# Reading a nanobody interface on 5-formyltetrahydrofolate cyclo-ligase

The target is 5-formyltetrahydrofolate cyclo-ligase from Candidatus Gottesmanbacteria, possibly just one domain of it. The site spans a helix, a neighbouring strand and nearby loops, and the binder is a 126-residue nanobody. Structures and the effects of mutations are all inferred from computer predictions, and nothing is measured.

Target sequence: MTKNMIRRQMIARRKTISPSEKQRLDQAIHNNLLDRPEWRRAKTICIYVSLLQEVDTRSLISTSLQQQKSIIVPEKRHEETHITDVDLFIVPGIAFDPKGYRLGWGKGYYDRLLTGVKAIKIGLAYSFQIVPRLPHKKYDIPMDIVITEAGIVIPAEEPGSSQDKTWIPDQVRNDKKTT

Starting nanobody: EVQLVESGGGLVQPGGSLRLSCAASGRTSNINVMAWFRQAPGQEREFVAGIFISYGFALYADSVRGRFTNSRDNSKNTLYLQMNSLRAEDTAVYYCAAIKGNIVVVNNPGKGYDYWGQGTLVTVSS

The predicted pose of the binder on its target:
Amino acid sequence: MTKNMIRRQMIARRKTISPSEKQRLDQAIHNNLLDRPEWRRAKTICIYVSLLQEVDTRSLISTSLQQQKSIIVPEKRHEETHITDVDLFIVPGIAFDPKGYRLGWGKGYYDRLLTGVKAIKIGLAYSFQIVPRLPHKKYDIPMDIVITEAGIVIPAEEPGSSQDKTWIPDQVRNDKKTT
Amino acid sequence: EVQLVESGGGLVQPGGSLRLSCAASGRTSNINVMAWFRQAPGQEREFVAGIFISYGFALYADSVRGRFTNSRDNSKNTLYLQMNSLRAEDTAVYYCAAIKGNIVVVNNPGKGYDYWGQGTLVTVSS
Repeated sequence: MTKNMIRRQMIARRKTISPSEKQRLDQAIHNNLLDRPEWRRAKTICIYVSLLQEVDTRSLISTSLQQQKSIIVPEKRHEETHITDVDLFIVPGIAFDPKGYRLGWGKGYYDRLLTGVKAIKIGLAYSFQIVPRLPHKKYDIPMDIVITEAGIVIPAEEPGSSQDKTWIPDQVRNDKKTT
Repeated sequence: EVQLVESGGGLVQPGGSLRLSCAASGRTSNINVMAWFRQAPGQEREFVAGIFISYGFALYADSVRGRFTNSRDNSKNTLYLQMNSLRAEDTAVYYCAAIKGNIVVVNNPGKGYDYWGQGTLVTVSS
């Protein structure tokens, strides 16, 4: 399936969500995000302002103020801006895959914004926006985590890297050594 | 070049209302955010309310949520702050600020606001 076919499918599917269903899905995604240690530890967040059919972030931005976080909103009209000193990026997309690759509108804005960024990158999506595989280029920046109403996608590490690997994440394997 | 001029401050009793205005003039076409900050005597400036112009999205500090309303008249390049149910702790000089092109930290006055007004004093006392 081509990128444009995936975009058309996802745009059409998002339009079918009723307002009450959207509110329920958004709340579940918010709960999953707010429970993450990456969210709780972040002091400065870079977060998109949601469009009508995106996962809602307007209430998350208000929650960020209540939690005394510093808030940066990317301004796409001024692409020469480099954003530094960010602990956590909250990123939109039309689709995501299990490796964390993201499909956007095709303008490359987030790929440029996230180039060289070491901070945690979290994509927000409805579960139907998770596709088995996205075409991607070597410059495309994958998410570290994708959060949906149905659960949290943590991309598997690639073999052969010292960061990748067969390492067992602490929260999965280290509960035995609690003392 | 952008100039910001606040008006509408004054003396009001607790529970009263005021409407502040911030008129923007000059090269205003690329303003992304307009915001209100306030500074009480002996304190740092603090974020009160902001509006993301391209999104029409208003954001409020907890201390003012539900009492203050930010709005903008696009035809006049004017930001308004409707302040209801005023309290003594709202006494401060209120500053209008704007970001042009570069968004660094929306709720921090020391990071990225390019333009500032001179301030308008609001005093809430009986």

Numbering is sequential along each chain, with no antibody scheme. At the start, the binder's CDR2 loop rests on target V49, V73 and the helix bearing R58, I61, S62 and L65. CDR3 meets the target strand around I71, and CDR1 reaches target E75, R77 and H78. Each trial mutates the best nanobody so far, the current lead.

## Trial 1: V33F

Binder V33, in CDR1, has no steady contact with the target. With phenylalanine there, the modelled interface improves, and V33F enters the current lead.

F33 makes no steady contact either. However, binder F52 gains target V49, Y55 gains target L51, and N102 forms a backbone hydrogen bond with target E75, while V105 loses target S70. The ring may act indirectly, by propping up the binding loops.

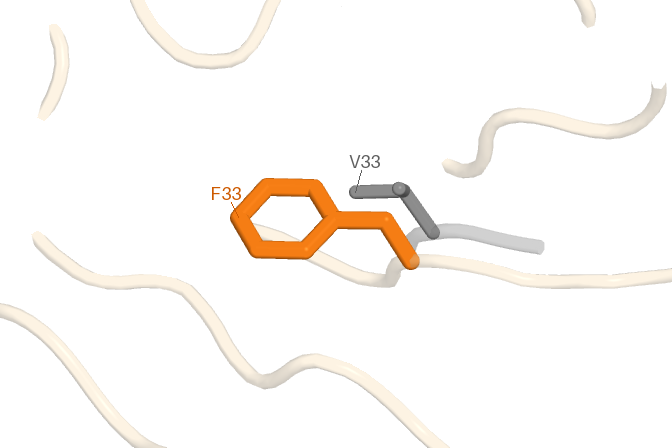
V33F, with no target residue near enough to draw; close-ups show old side chains in gray, new ones in orange and target residues in blue. The close-ups each come from a single predicted structure, whose polar contacts are dashed; the text counts only contacts that most of the models share.

## Trial 2: Y55K and V106D

Binder Y55 lies against target V49 and L51, while V106 touches target I71 and pairs with its backbone. The modelled interface deteriorates, and both mutations are dropped.

K55 keeps only V49, and D106 hydrogen-bonds to target S70. CDR3 slips by one residue: I103 and V105 take over the backbone bonds to target V73 and I71 from V104 and V106. Either new charge could be ill-suited to these nonpolar surroundings.

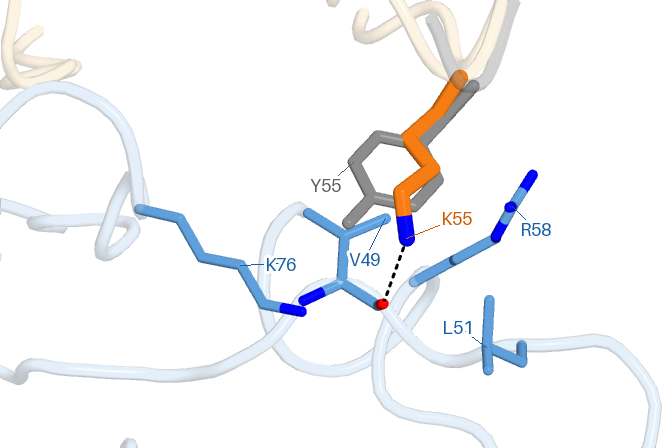
Y55K with target V49, L51, R58 and K76.

## Trial 3: I103L

Binder I103, in CDR3, contacts target I83. Leucine leaves the modelled interface essentially unchanged, so isoleucine stays.

L103 touches target I72 and P74 as well as I83, to no clear benefit. This nonpolar patch seems to accept either shape.

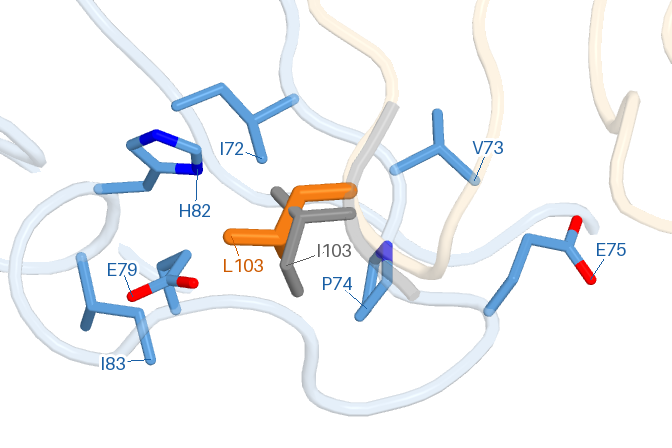
I103L with target I72, P74 and I83.

## Trial 4: S29P and F57V

Binder S29 has no steady target contact, whereas F57 leans on target R58 and I61. The modelled interface deteriorates sharply, and the current lead stands.

The variant has no reliable predicted placement. Valine may be too small to replace the ring, but proline could also distort CDR1.

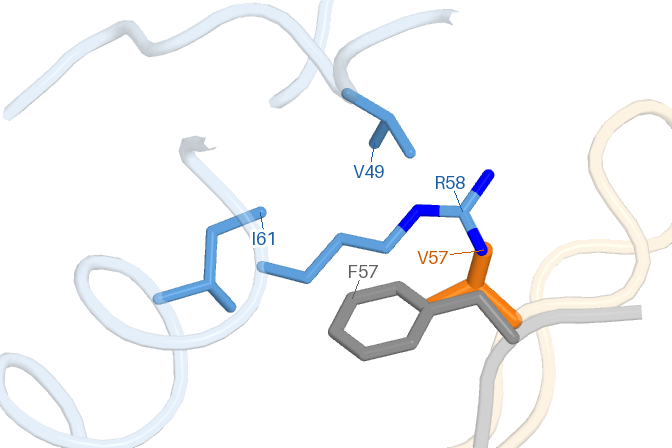
F57V with target V49, R58 and I61.

## Trial 5: Y55W

Tryptophan replaces the binder tyrosine that covers target V49 and L51. The modelled interface deteriorates, so Y55 is retained.

W55 keeps V49 but exchanges L51 for target V73 and E75. Lysine lost L51 too, suggesting that tyrosine fits this spot particularly well.

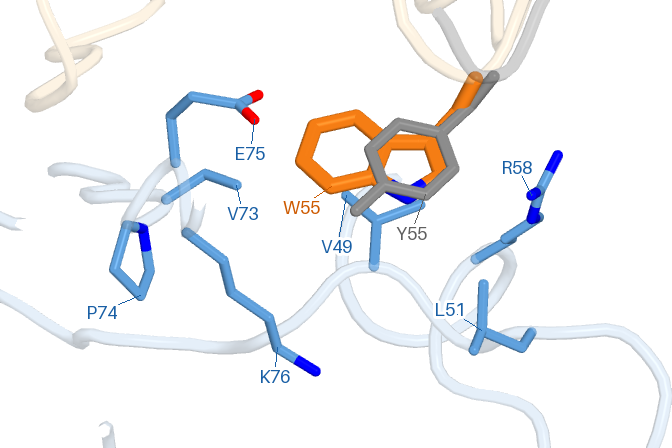
Y55W with target V49, L51, V73 and E75.

## Trial 6: N102S

Binder N102 touches target R77 and bonds to E75 backbone to backbone. Serine makes little difference to the modelled interface and is not adopted.

S102 keeps the backbone bond, touches target H78 and hydrogen-bonds to T81. Elsewhere, binder Y55 loses target L51 and D62 loses target Q66. Gains and losses may cancel.

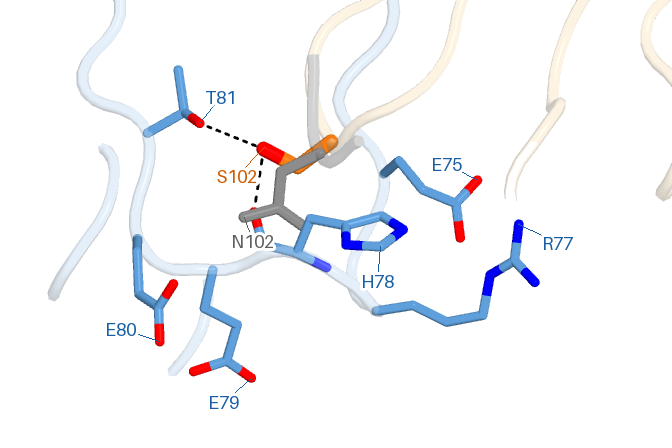
N102S with target E75, R77, H78 and T81.

## Trial 7: F57S and N102W

Binder F57, against target R58 and I61, shrinks, while N102, beside target E75 and R77, grows. A large deterioration of the modelled interface follows, and neither mutation is kept.

No dependable binding arrangement emerges. Lost helix packing and crowding by tryptophan are both plausible causes.

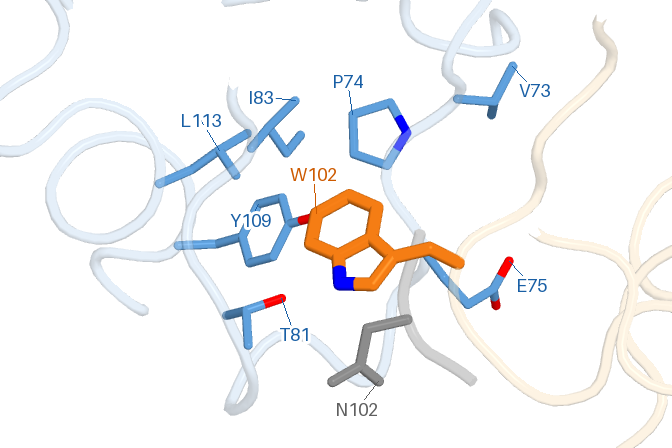
N102W, with the variant laid onto the earlier design's pose, near target P74, E75, T81 and I83.

## Trial 8: F57S and N102P

Serine again replaces the binder ring on target R58 and I61, and proline replaces the asparagine bonded to target E75. The modelled interface deteriorates severely, leaving the current lead in place.

The nanobody's position is again uncertain. Proline lacks a backbone NH and could disturb the pairing with E75, but the shared F57S is also a suspect.

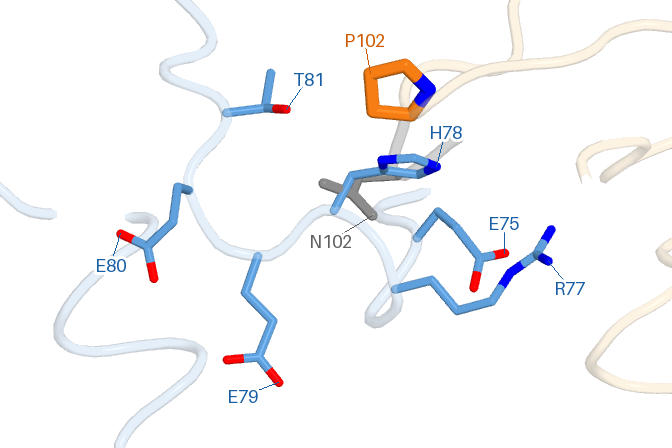
N102P with target E75, R77 and H78.

## Trial 9: F57L and N102H

Leucine takes binder F57's place against target R58 and I61, and histidine takes N102's beside target E75 and R77. The modelled interface deteriorates, though less drastically, and the pair is discarded.

L57 preserves both contacts. H102 keeps the E75 bond, touches target P74 and hydrogen-bonds to the H78 backbone. Binder Y55 gains a backbone hydrogen bond to target R58 but loses L51. Leucine may partly substitute for the ring, although the two mutations cannot be separated.

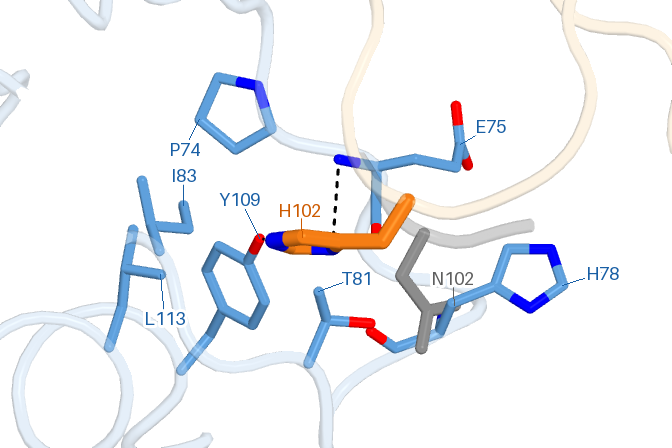
N102H with target P74, E75 and H78.

## Trial 10: L59P

Binder L59 sits on I61 and L65 of the target helix. With proline, the modelled interface deteriorates greatly, so leucine remains.

P59 only grazes those residues, and new contacts from binder N102 to target E75 and V106 to target L65 do not compensate. Proline probably lacks the reach and may strain the binder's backbone.

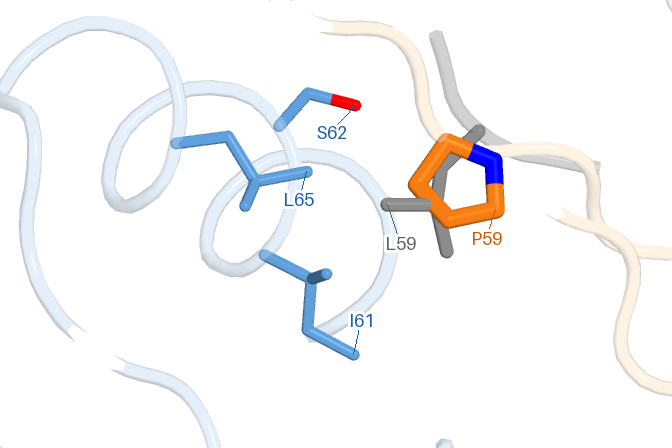
L59P with target I61, S62 and L65.

## Trial 11: N107Y

Binder N107 touches target L65 and hydrogen-bonds to the backbone of K69 and I71. Tyrosine causes the modelled interface to deteriorate and is not kept.

Y107 finds no steady contact, and binder V106 loses its packing against target I71. Asparagine's compact amide can both donate and accept hydrogen bonds, which likely suits exposed backbone better than a bulky ring does.

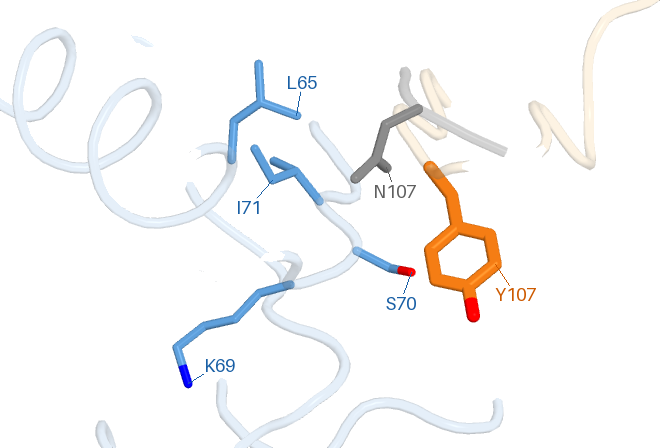
N107Y with target L65, K69 and I71.

## Trial 12: F57S

Here the binder ring on target R58 and I61 becomes serine, with no accompanying mutation. The modelled interface deteriorates sharply, and F57 stays.

The prediction cannot place this variant reliably. F57S alone is therefore enough to account for trials 7 and 8, which say little about tryptophan or proline at 102. A small polar side chain presumably leaves the helix surface uncovered.

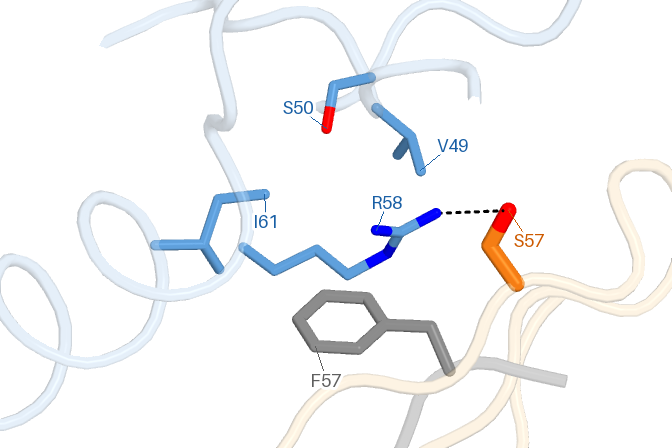
F57S with target V49, R58 and I61.

## Trial 13: N102S and V104S

Binder N102 and V104 form backbone bonds with target E75 and V73, respectively, and N102 also touches R77. The modelled interface holds about level, and the current lead is unchanged.

S102 only brushes target E75 and H78 to E80, and S104 is similarly loose along I71 to V73. Binder N107 gains packing against target I71. The contacts do not readily explain why this loosening costs so little.

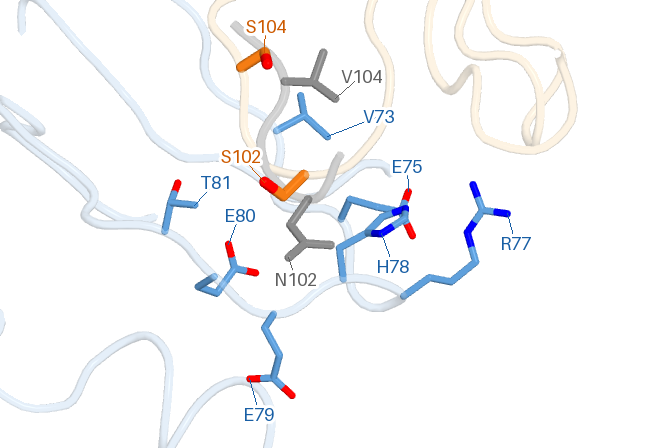
N102S and V104S with target V73, E75, H78, E79 and E80.

## Trial 14: F57I

Isoleucine replaces binder F57 at target R58 and I61. The deterioration of the modelled interface is large, and the mutation is dropped.

I57 touches R58 but misses I61. Nonpolar character alone seems insufficient: isoleucine, like valine, branches close to the backbone and may not reach where phenylalanine and leucine do.

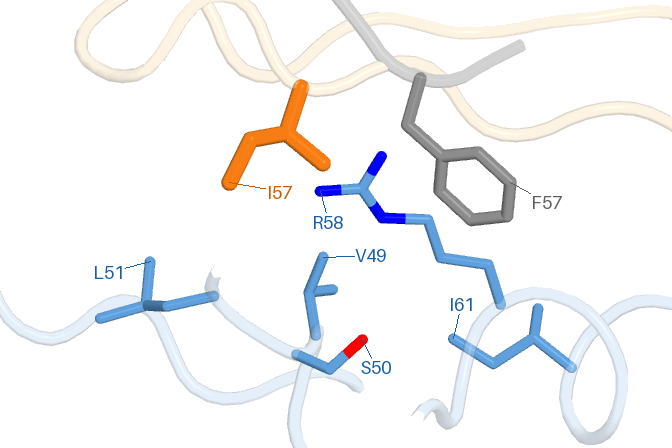
F57I with target V49, R58 and I61.

## Trial 15: V104I

Binder V104 pairs with the backbone of target V73. The modelled interface improves with isoleucine, which joins V33F in the current lead.

I104 keeps that bond and adds contact with target E75. It probably preserves valine's preference for a strand while its extra carbon covers more surface. Since serine was tolerated in trial 13, this packing looks helpful but not essential.

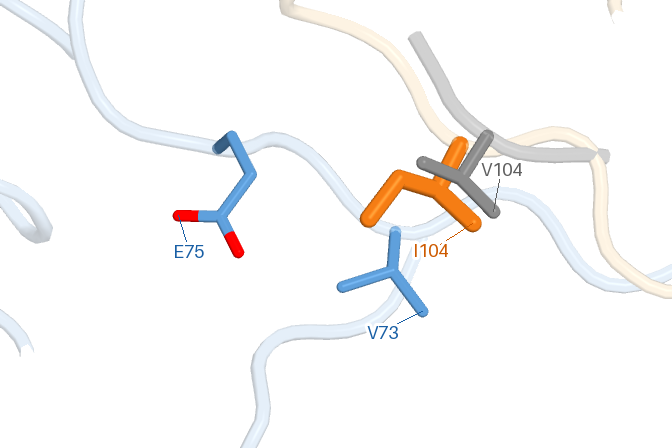
V104I with target V73 and E75.

## Trial 16: V105R and N108Q

Binder V105 only skims target I71 and I72, and N108 has no steady contact. Together the mutations improve the modelled interface, and both are carried forward.

R105 lies along target I72 and forms a salt bridge with D85, while Q108 reaches target S70. Binder K111 also gains a salt bridge to D85. Charge pairing is a likely contributor, but neither mutation is tested alone.

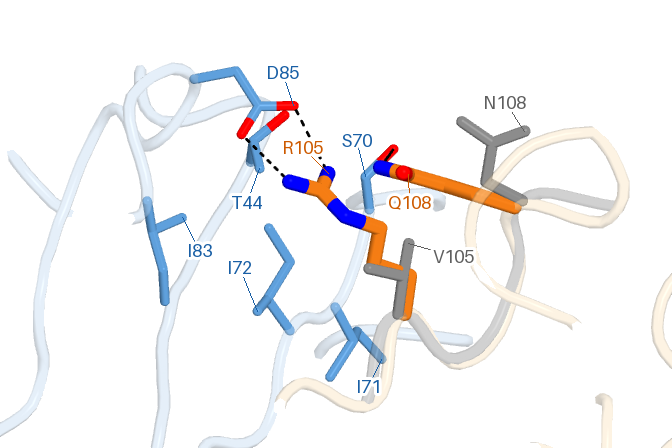
V105R and N108Q with target S70, I72 and D85.

## What this target wants from a binder

The best design carries V33F, V104I, V105R and N108Q. Its modelled interface is far better than the starting one and is predicted with confidence.

Final nanobody: EVQLVESGGGLVQPGGSLRLSCAASGRTSNINFMAWFRQAPGQEREFVAGIFISYGFALYADSVRGRFTNSRDNSKNTLYLQMNSLRAEDTAVYYCAAIKGNIIRVNQPGKGYDYWGQGTLVTVSS

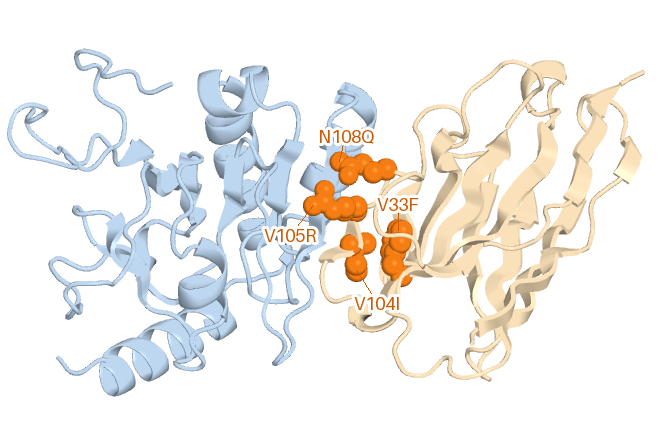
The final complex, with the target in pale blue, the binder in pale orange and side chains that differ from the start as orange spheres.

The predictions favor nonpolar cover for target V49, L51, I61 and L65, supplied by phenylalanine at binder position 57, leucine at 59 and tyrosine at 55. Phenylalanine at 33 appears to help indirectly.

Along the target strand, they favor CDR3 backbone pairing from binder 102, 104 and 106 to target E75, V73 and I71. Isoleucine or leucine suits 103, isoleucine suits 104, and asparagine at 107 bonds to the target backbone. Arginine at 105, facing target D85, is favored together with glutamine at 108. Position 102 tolerates serine.

The changes to avoid, by these predictions, are serine or isoleucine at 57, proline at 59, tryptophan at 55, tyrosine at 107, and the combination of charged residues tried at 55 and 106.